# Nanobody design against an HPt domain from Mucilaginibacter

The target is an HPt (histidine-containing phosphotransfer) domain-containing protein from an unclassified Mucilaginibacter.

Target sequence: MNANKPYDLTTIYAISDNNPEFLEKLLLVFTDAVSADIISLKAAANDNNWPEVGQLAHKIKPSLSHFGITSLTDVIRGLEHNSGTDSAYLKAMVNQLDNVMGNVLMGLKEEFPAVFK

Starting nanobody, numbered sequentially along the chain: QVQLVESGGGLVQAGGSLRLSCAASGFTDNTLFTAWYRQAPGKEREWVAAIREEDGRPRYADSVKGRFTISRDNAKNTVYLQMNSLKPEDTAVYYCNVMADSPRPDEYDYWGQGTQVTVSA

Predicted complex (target, then binder):
């Protein structure tokens, strides 16, 4: 485990079983989908559409498990179950989600430059 | 509409066996893999086993190698997890997971509702 990375690919490597083309496909599917979901989630938060934020957080949550993004466990859970939470607090959690995922995507592009152009 | 339905969970004594099933329906895209994850009380969800669509090659977490076998029945669109030599530490909710090769961002990572496995000492 590399404590300096915002992700942990142990599971993804195990499933890929030394197949670089399969690993590339998993990385591309993950980054494309998560990027789209983050854009939608931020737009929903800007509109104070907290039910939609919750749905998008629910959708993103399993991907965090696949890619070992454990620093967001409490953030994603709080965004998913957001009823009764102050909107300013929720917007801060969205910013945290966005910042961490930006670091994840950047780190993946740095580690796998041949996969990402 | 995509559905994943797990079944086959239950209560079993240590050393026993169970066979979990994950029945899949409604997929319109190619799948990349089908996997089993499990989540014990108070712990994070962990990967158990996977079978890749393109070559049918099974992979296992170290903690279950030699005891668990993942397999696919294409005629039934069903993936199985045969669990032998069960231990109390295998107690968890077991989730079926399918990752699809979809161009649509919201149609790639699917999960079932889970089936409980309890192994008594």
């Amino acid at each position: 485990m590399n404590a300096n990375k915002p992700y942990d690919l142990t599971t993804i490597y195990a499933i890929s079983d030394n197949n670089p083309e399969f690993l590339e496909k998993l990385l591309l599917v993950f980054t494309d989908a998560v990027s789209a979901d983050i854009i939608s989630l931020k737009a929903a938060a800007n509109d104070n559409n907290w039910p939609e934020v919750g749905q998008l957080a629910h959708k993103i949550k399993p991907s965090l498990s696949h890619f070992g993004i454990t620093s967001l466990t409490d953030v994603i859970r709080g965004l998913e179950h957001n009823s009764g939470t102050d909107s300013a607090y929720l917007k801060a959690m969205v910013n945290q989600l966005d910042n961490v995922m930006g670091n994840v995507l950047m780190g993946l592009k740095e580690e796998f430059p041949a996969v990402f152009k | 509409q995509v559905q994943l339905v797990e079944s086959g969970g239950g209560l079993v004594q240590a050393g026993g066996s169970l066979r979990l099933s994950c029945a899949a329906s409604g997929f319109t895209d190619n799948t990349l893999f089908t996997a089993w994850y499990r989540q014990a009380p108070g712990k994070e969800r962990e990967w158990v086993a996977a079978i890749r669509e393109e070559d049918g090659r099974p992979r296992y977490a170290d903690s279950v190698k030699g005891r668990f076998t993942i397999s696919r029945d294409n005629a039934k669109n069903t993936v199985y997890l045969q669990m032998n030599s069960l231990k109390p530490e295998d107690t968890a909710v077991y989730y079926c997971n399918v990752m699809a090769d979809s161009p649509r961002p919201d149609e790639y990572d699917y999960w079932g509702q889970g089936t409980q496995v309890t192994v008594s000492a």

Every structure and outcome here is a computed view of the interface, not a laboratory measurement.

## CDR3 against the target's helices

Trial 1 changes the binder from T to I at position 31, P to I at position 58 and M to F at position 99. Together, these are predicted to enhance affinity greatly. In CDR3, M99 rests only on target H66, whereas F99 also reaches target L26 and V29, plausibly because its broad ring covers more hydrophobic surface. Positions 31 and 58 make no steady contact before or after, though their share of the gain is unknown. All three mutations carry forward as the running best.

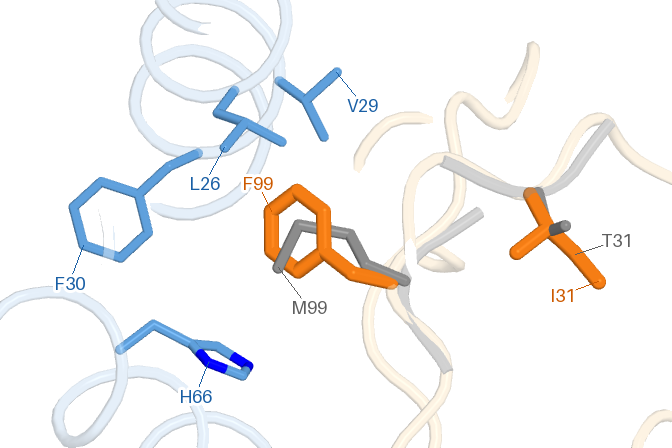
M to F at position 99 and T to I at position 31, with old side chains gray, new ones orange and target L26, V29, F30 and H66 blue. In every panel, a dashed line is a polar contact in that particular model; the discussion ignores those that don't recur across predictions.

Trial 2 changes R to V at position 57, D to P at position 101 and E to D at position 107. The variant is predicted to bind far less strongly than the running best. In CDR2, V57 gives up the salt bridge to target D17. P101 still meets target V29 but may constrain the CDR3 backbone. D107 gains a salt bridge to target K59, which apparently does not compensate.

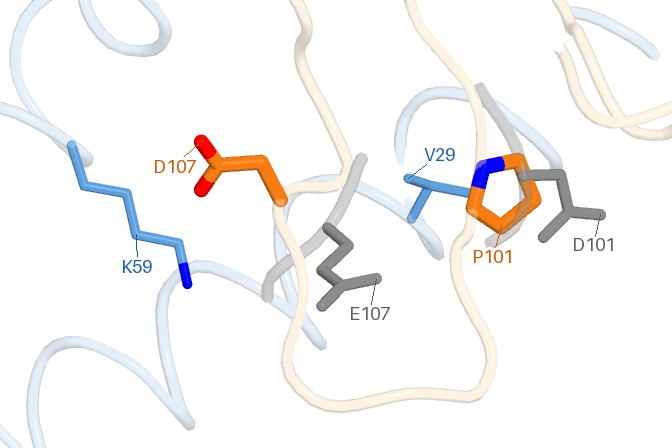
D to P at position 101 and E to D at position 107, with target V29 and K59.

## CDR1 and CDR2 around target I15 and F22

Trial 3 changes F to D at position 33 and A to I at position 50. Predicted binding deteriorates sharply, and the variant cannot be placed reliably on the target. In the running best, F33 of CDR1 sits among target I15, F22, L26 and H66, and A50 of CDR2 lies against target I15. Burying a charge in this largely nonpolar patch could be costly, as could crowding it with isoleucine.

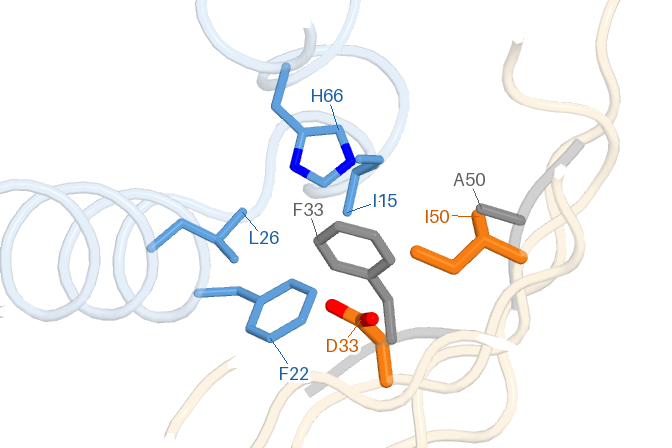
F to D at position 33 and A to I at position 50, with target I15, F22, L26 and H66.

Trial 4 changes F to Y at position 33 and D to E at position 109. There is reason to expect much weaker binding. Y33 keeps target I15, F22 and L26 but loses H66, while E109 in CDR3 preserves the hydrogen bonds to target S63 and H66. Binder R52 also loses its hydrogen bond to the target I15 backbone, and framework E44 leaves target T70 and T73. The added hydroxyl or longer acid may shift the fit.

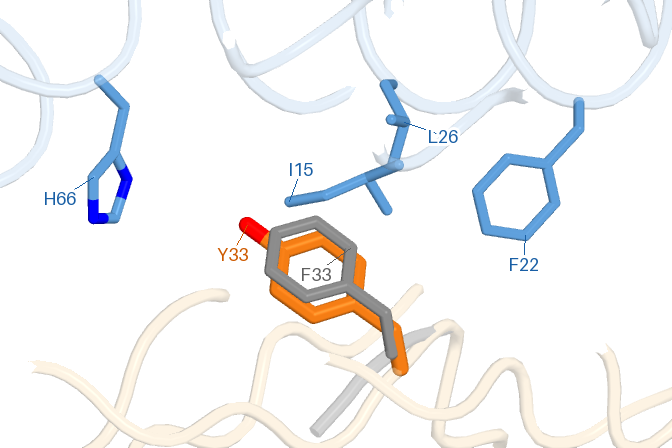
F to Y at position 33, with target I15, F22, L26 and H66.

Trial 5 changes R to I at position 52, P to T at position 105 and Y to F at position 108. Computed affinity turns out lower. In CDR2, I52 lies against target I15 and F22 but cannot supply arginine's hydrogen bonds to the backbone of target I15 and S16. In CDR3, F108 reaches target F30 but loses the hydrogen bond to target S63, and T105 loses a marginal contact with target A33. Nonpolar packing seems an incomplete substitute for these bonds.

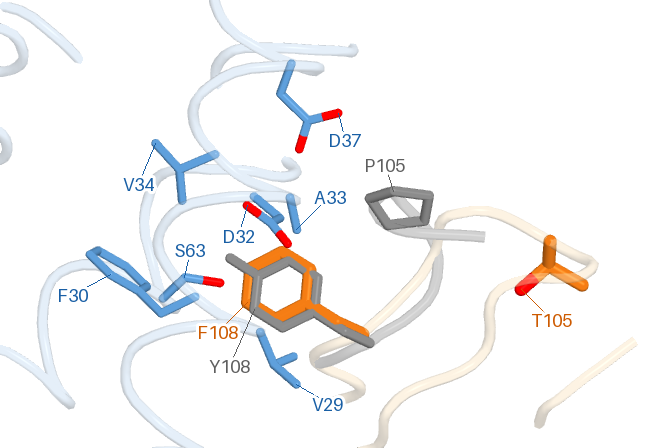
Y to F at position 108 and P to T at position 105, with target residues including V29, F30, A33 and S63.

Trial 6 changes F to Y at position 33 and D to A at position 101. Engineered into the running best, the pair is predicted to loosen binding greatly. The short A101 only grazes target V29. As in trial 4, Y33 loses target H66 and binder R52 loses its bond to the target I15 backbone. This repetition suggests that the hydroxyl fits poorly, although tyrosine is never tried alone.

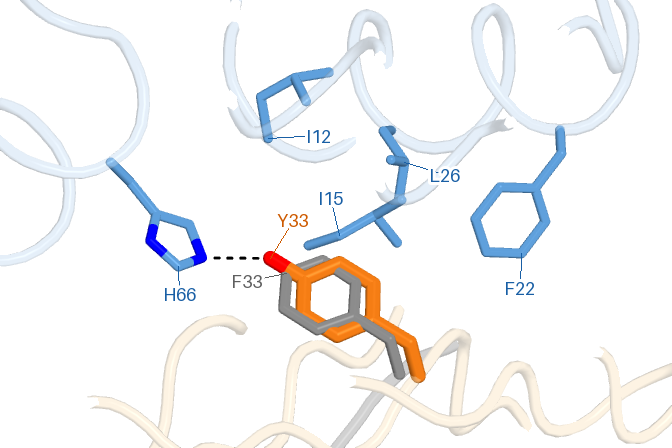
F to Y at position 33, with target I12, I15, F22, L26 and H66.

Trial 7 changes R to A at position 59 and D to P at position 101. In the modelled complex, this is a strongly affinity-reducing change. In CDR2, A59 touches target A14 but gives up the salt bridge to target D17, and P101 again keeps target V29. Either the missing charge or the proline shared with trial 2 could be responsible.

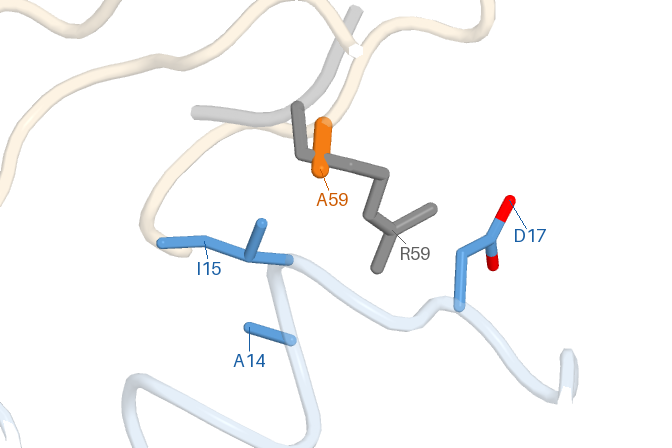
R to A at position 59, with target A14, I15 and D17.

## The polar contacts at target D17, K59 and H66

Trial 8 changes N to A at position 97 and D to N at position 106, both in CDR3. The variant is predicted to bind less strongly. Position 97 stays at the fringe of target H66, and position 106 keeps its backbone hydrogen bond to target K59, so these contacts do not explain the result. Elsewhere, binder F33 loses target F22 and binder E44 leaves target T70 and T73, suggesting an indirect effect.

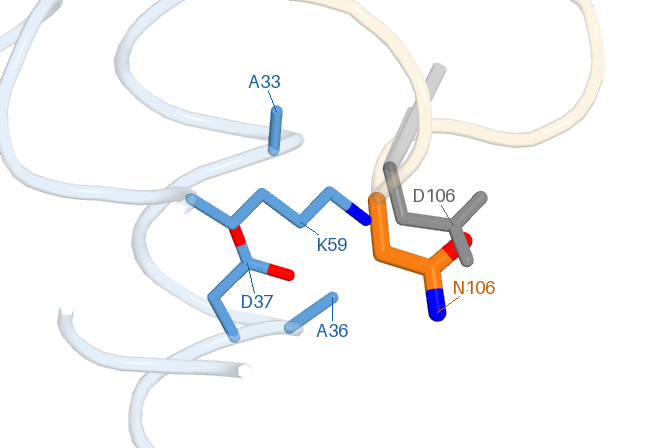
D to N at position 106, with target A33, A36, D37 and K59.

Trial 9 changes E to G at position 54, R to H at position 59 and D to I at position 106. Binding is expected to deteriorate greatly. In CDR2, G54 loses a hydrogen bond to target N19 and contact with target F22. H59 hydrogen-bonds to target D17 and the A14 backbone, but this mostly neutral side chain forms no salt bridge. I106 keeps the backbone bond to target K59, so the clearest losses lie in CDR2.

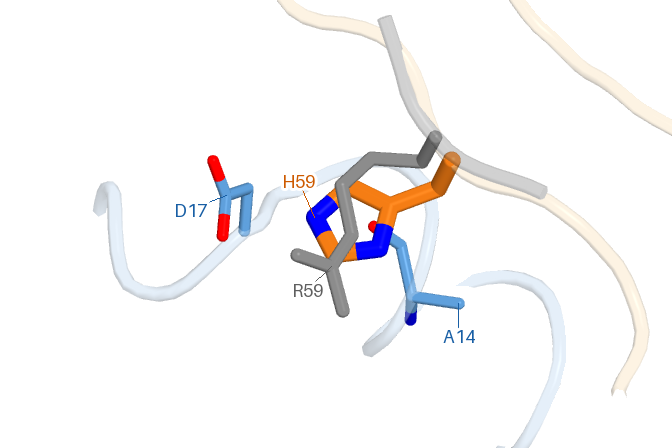
R to H at position 59, with target A14 and D17.

Trial 10 changes F to M at position 99 and D to S at position 106. There is reason to expect far weaker binding. M99 retreats to target H66 alone, giving up L26 and V29, and S106 loses the backbone bond to target K59. This mirrors trial 1 and supports the ring at position 99, though the serine may contribute.

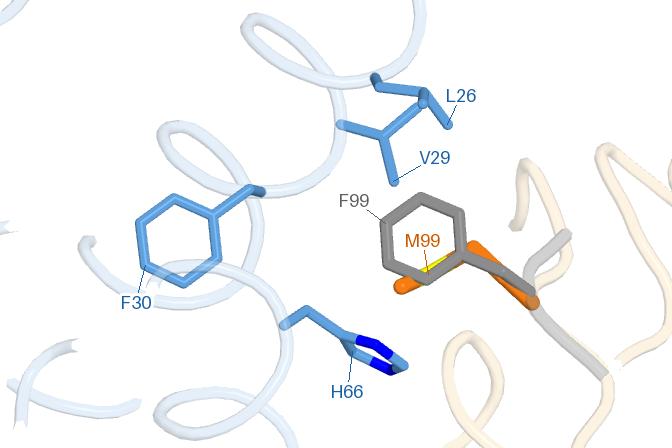
F to M at position 99, with target L26, V29, F30 and H66.

Trial 11 changes N to Y at position 97 and D to E at position 109. Predicted affinity turns out much lower. Y97 presses on target H66, which asparagine only brushes. E109 keeps its hydrogen bond to target S63 but not to H66, and binder F33 loses that histidine too. The larger side chains may crowd out its existing partners.

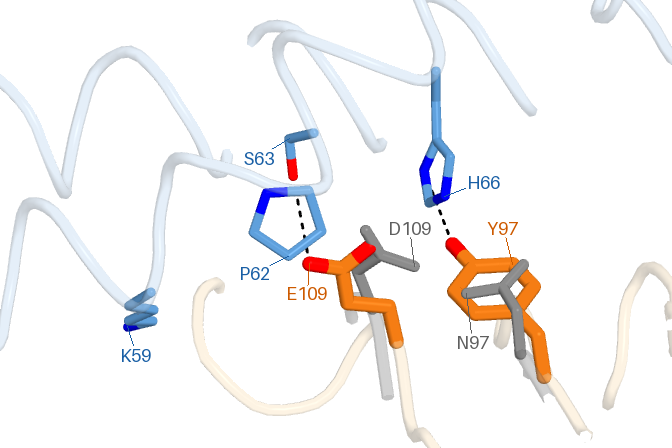
D to E at position 109 and N to Y at position 97, with target K59, P62, S63 and H66.

Trial 12 changes L to P at position 32, D to L at position 106 and D to E at position 109. These mutations are predicted to loosen binding greatly, leaving no dependable pose. In the running best, L32 lies across target F22, K25 and L26. Proline could shorten that reach and distort CDR1, but the other mutations also alter residues that hydrogen-bond to the target.

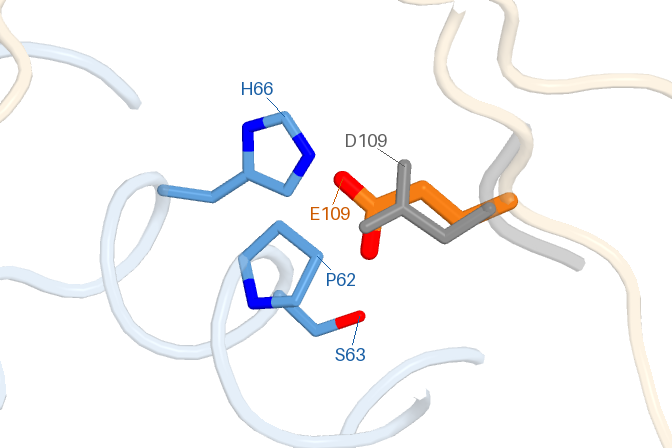
D to E at position 109, with the variant laid onto the earlier design's pose beside target P62, S63 and H66.

Trial 13 changes N to S at position 97 and F to I at position 99. The model treats this as a strongly affinity-reducing change. S97 gains a hydrogen bond to target H66, but I99, like methionine, touches that histidine without reaching target L26 or V29. Hydrophobicity alone seems insufficient at position 99 without the ring's shape and reach.

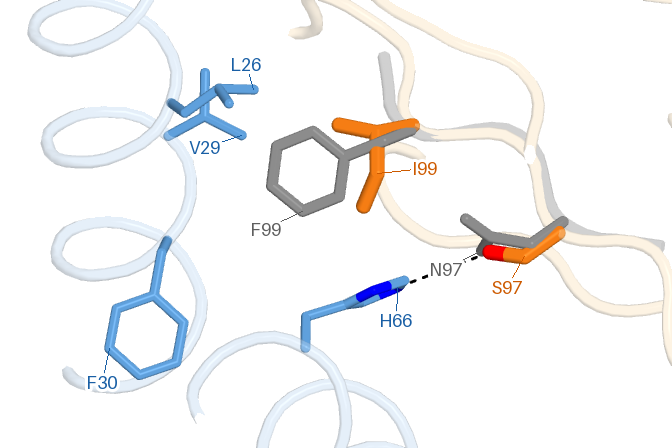
F to I at position 99 and N to S at position 97, with target L26, V29, F30 and H66.

## The three loops along target I15 to D37

Trial 14 changes L to M at position 32, F to L at position 33 and N to V at position 97. The variant is expected to bind far less strongly, and its placement is uncertain. Leucine may underfill the space F33 occupies between target I15, F22, L26 and H66. Without a reliable structure, the neighboring methionine and the valine cannot be judged.

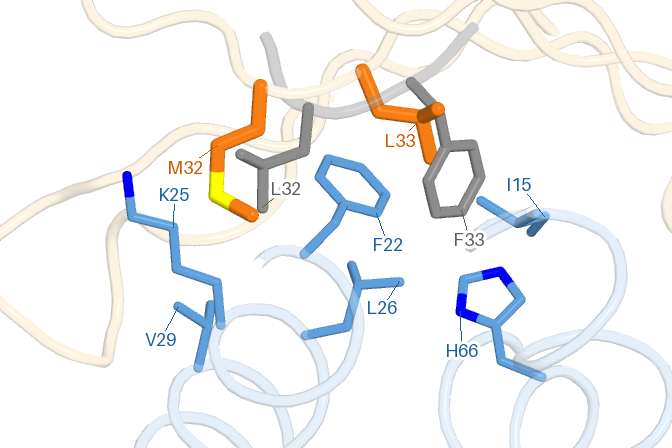
L to M at position 32 and F to L at position 33, with target I15, F22, K25, L26, V29 and H66.

Trial 15 changes R to W at position 52 and D to S at position 106. Modelled binding deteriorates sharply. W52 keeps the hydrogen bond to the target I15 backbone and reaches target L26, but loses the bond to target S16. Binder L32 and F33 both lose target F22, suggesting that the bulky ring displaces CDR1. S106 again loses the backbone bond to target K59.

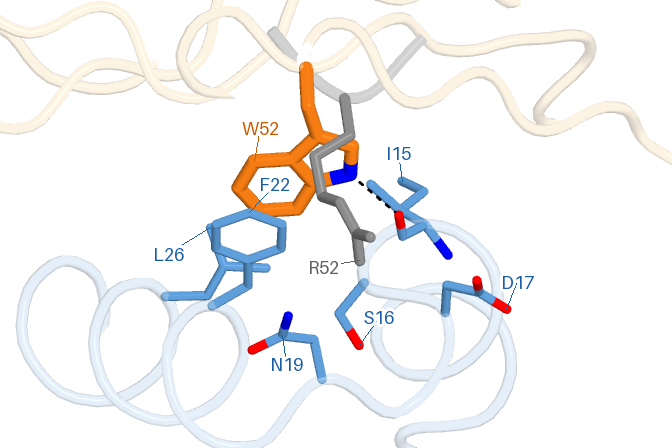
R to W at position 52, with target I15, S16, D17, N19, F22 and L26.

Trial 16 changes L to M at position 32 and R to L at position 57. There is reason to expect stronger binding. M32 touches the same target F22, K25 and L26, perhaps fitting them better with its flexible chain. L57 rests on target D17 without a salt bridge. The contacts do not explain the gain, but that bridge appears dispensable here, which cautions against blaming trial 2 on its loss alone. Both mutations join the running best.

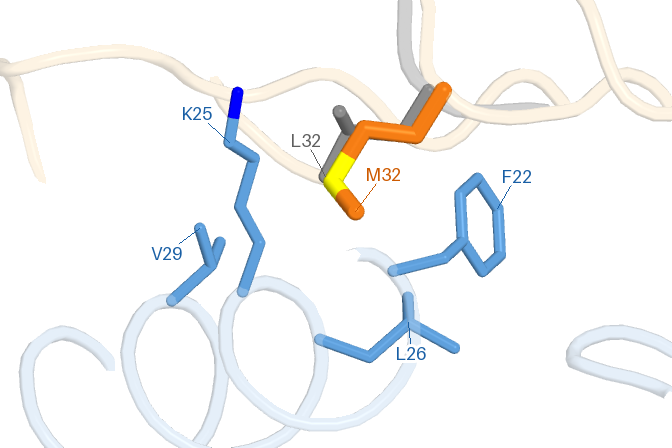
L to M at position 32, with target F22, K25, L26 and V29.

Trial 17 changes P to N at position 105 and Y to N at position 108. Computed affinity turns out far lower. N105 loses proline's contact with target A36. N108 retains target V29 but loses A33 and the hydrogen bond to S63. Small polar side chains seem poorly suited to covering this nonpolar stretch of helix.

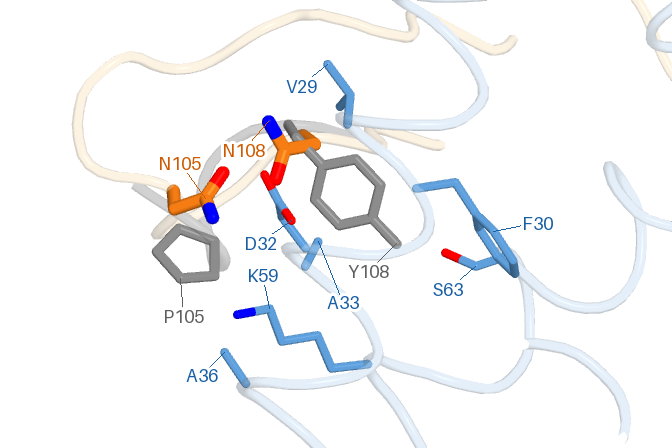
Y to N at position 108 and P to N at position 105, with target residues including V29, A33, A36 and S63.

Trial 18 changes R to G at position 52, N to L at position 97 and D to E at position 101. Binding is predicted to loosen greatly, with no well-defined complex. Glycine removes the side chain that hydrogen-bonds to the backbone of target I15 and S16. Glutamate might also disturb the salt bridge that D101 makes to target K25 in the running best, and leucine's role is unclear.

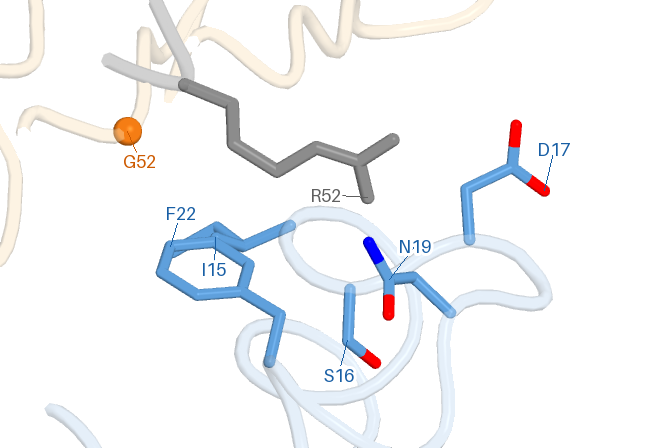
R to G at position 52, with target I15, S16, D17, N19 and F22.

Trial 19 changes L to R at position 57 and R to D at position 104. The pair is predicted to enhance affinity. R57 restores the salt bridge to target D17 while keeping contact with it. Position 104 in CDR3 makes no steady contact with either charge, and binder D106 now sits near the like-charged target D37. The bridge is a plausible benefit, but an indirect effect of D104 cannot be excluded. Both mutations carry forward.

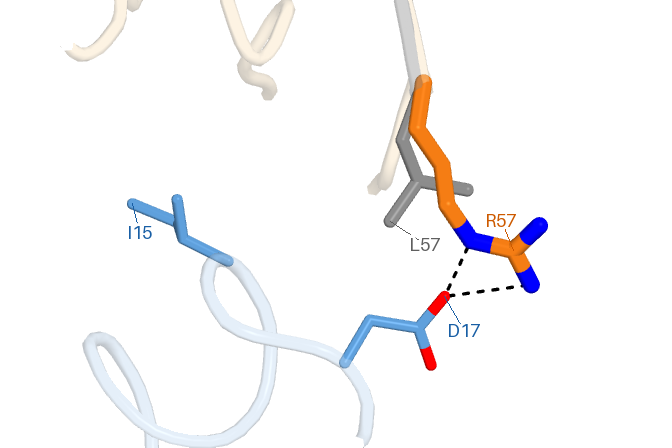
L to R at position 57, with target I15 and D17.

## What the target wants from a binder

The design from trial 19 is the overall best, predicted to bind far more strongly than the start, with a confidently modelled interface. It differs from the start by I31, M32, I58, F99 and D104.

Final sequence: QVQLVESGGGLVQAGGSLRLSCAASGFTDNIMFTAWYRQAPGKEREWVAAIREEDGRIRYADSVKGRFTISRDNAKNTVYLQMNSLKPEDTAVYYCNVFADSPDPDEYDYWGQGTQVTVSA

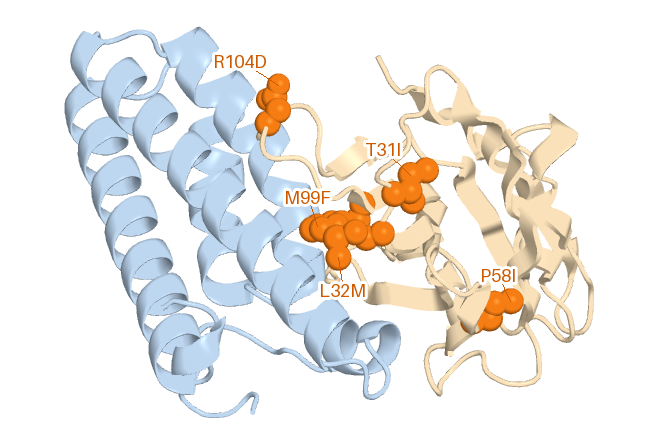
The whole final complex, with the target pale blue, the binder pale orange and side chains that differ from the start as orange spheres.

Because every trial combines mutations, preferences at single positions are inferences. The predictions favor a hydrophobic center, with binder F33 against target I15, F22, L26 and H66, binder F99 spanning target L26, V29 and H66, and binder M32 alongside. Binder Y108 suits the adjoining surface by covering target V29 and A33 while hydrogen-bonding to S63, with binder P105 nearby on target A36. Framework Y37, W47 and W111 also touch the target but remain untested.

Around that center, the predictions favor matched polar partners: binder R52 for the target I15 and S16 backbone, R59 for target D17, E54 for target N19, D101 for target K25, and D109 for target S63 and H66. Position 57 accommodates arginine or leucine. Binder D106 fares better than the replacements tried, although its closeness to target D37 remains an open question.

The predictions disfavor replacing either central phenylalanine, stripping the charge from position 59, lengthening D109, introducing proline at position 32 or 101, and adding bulk at position 52 or 97. New contacts appear to offer little when they displace existing ones around target F22 and H66.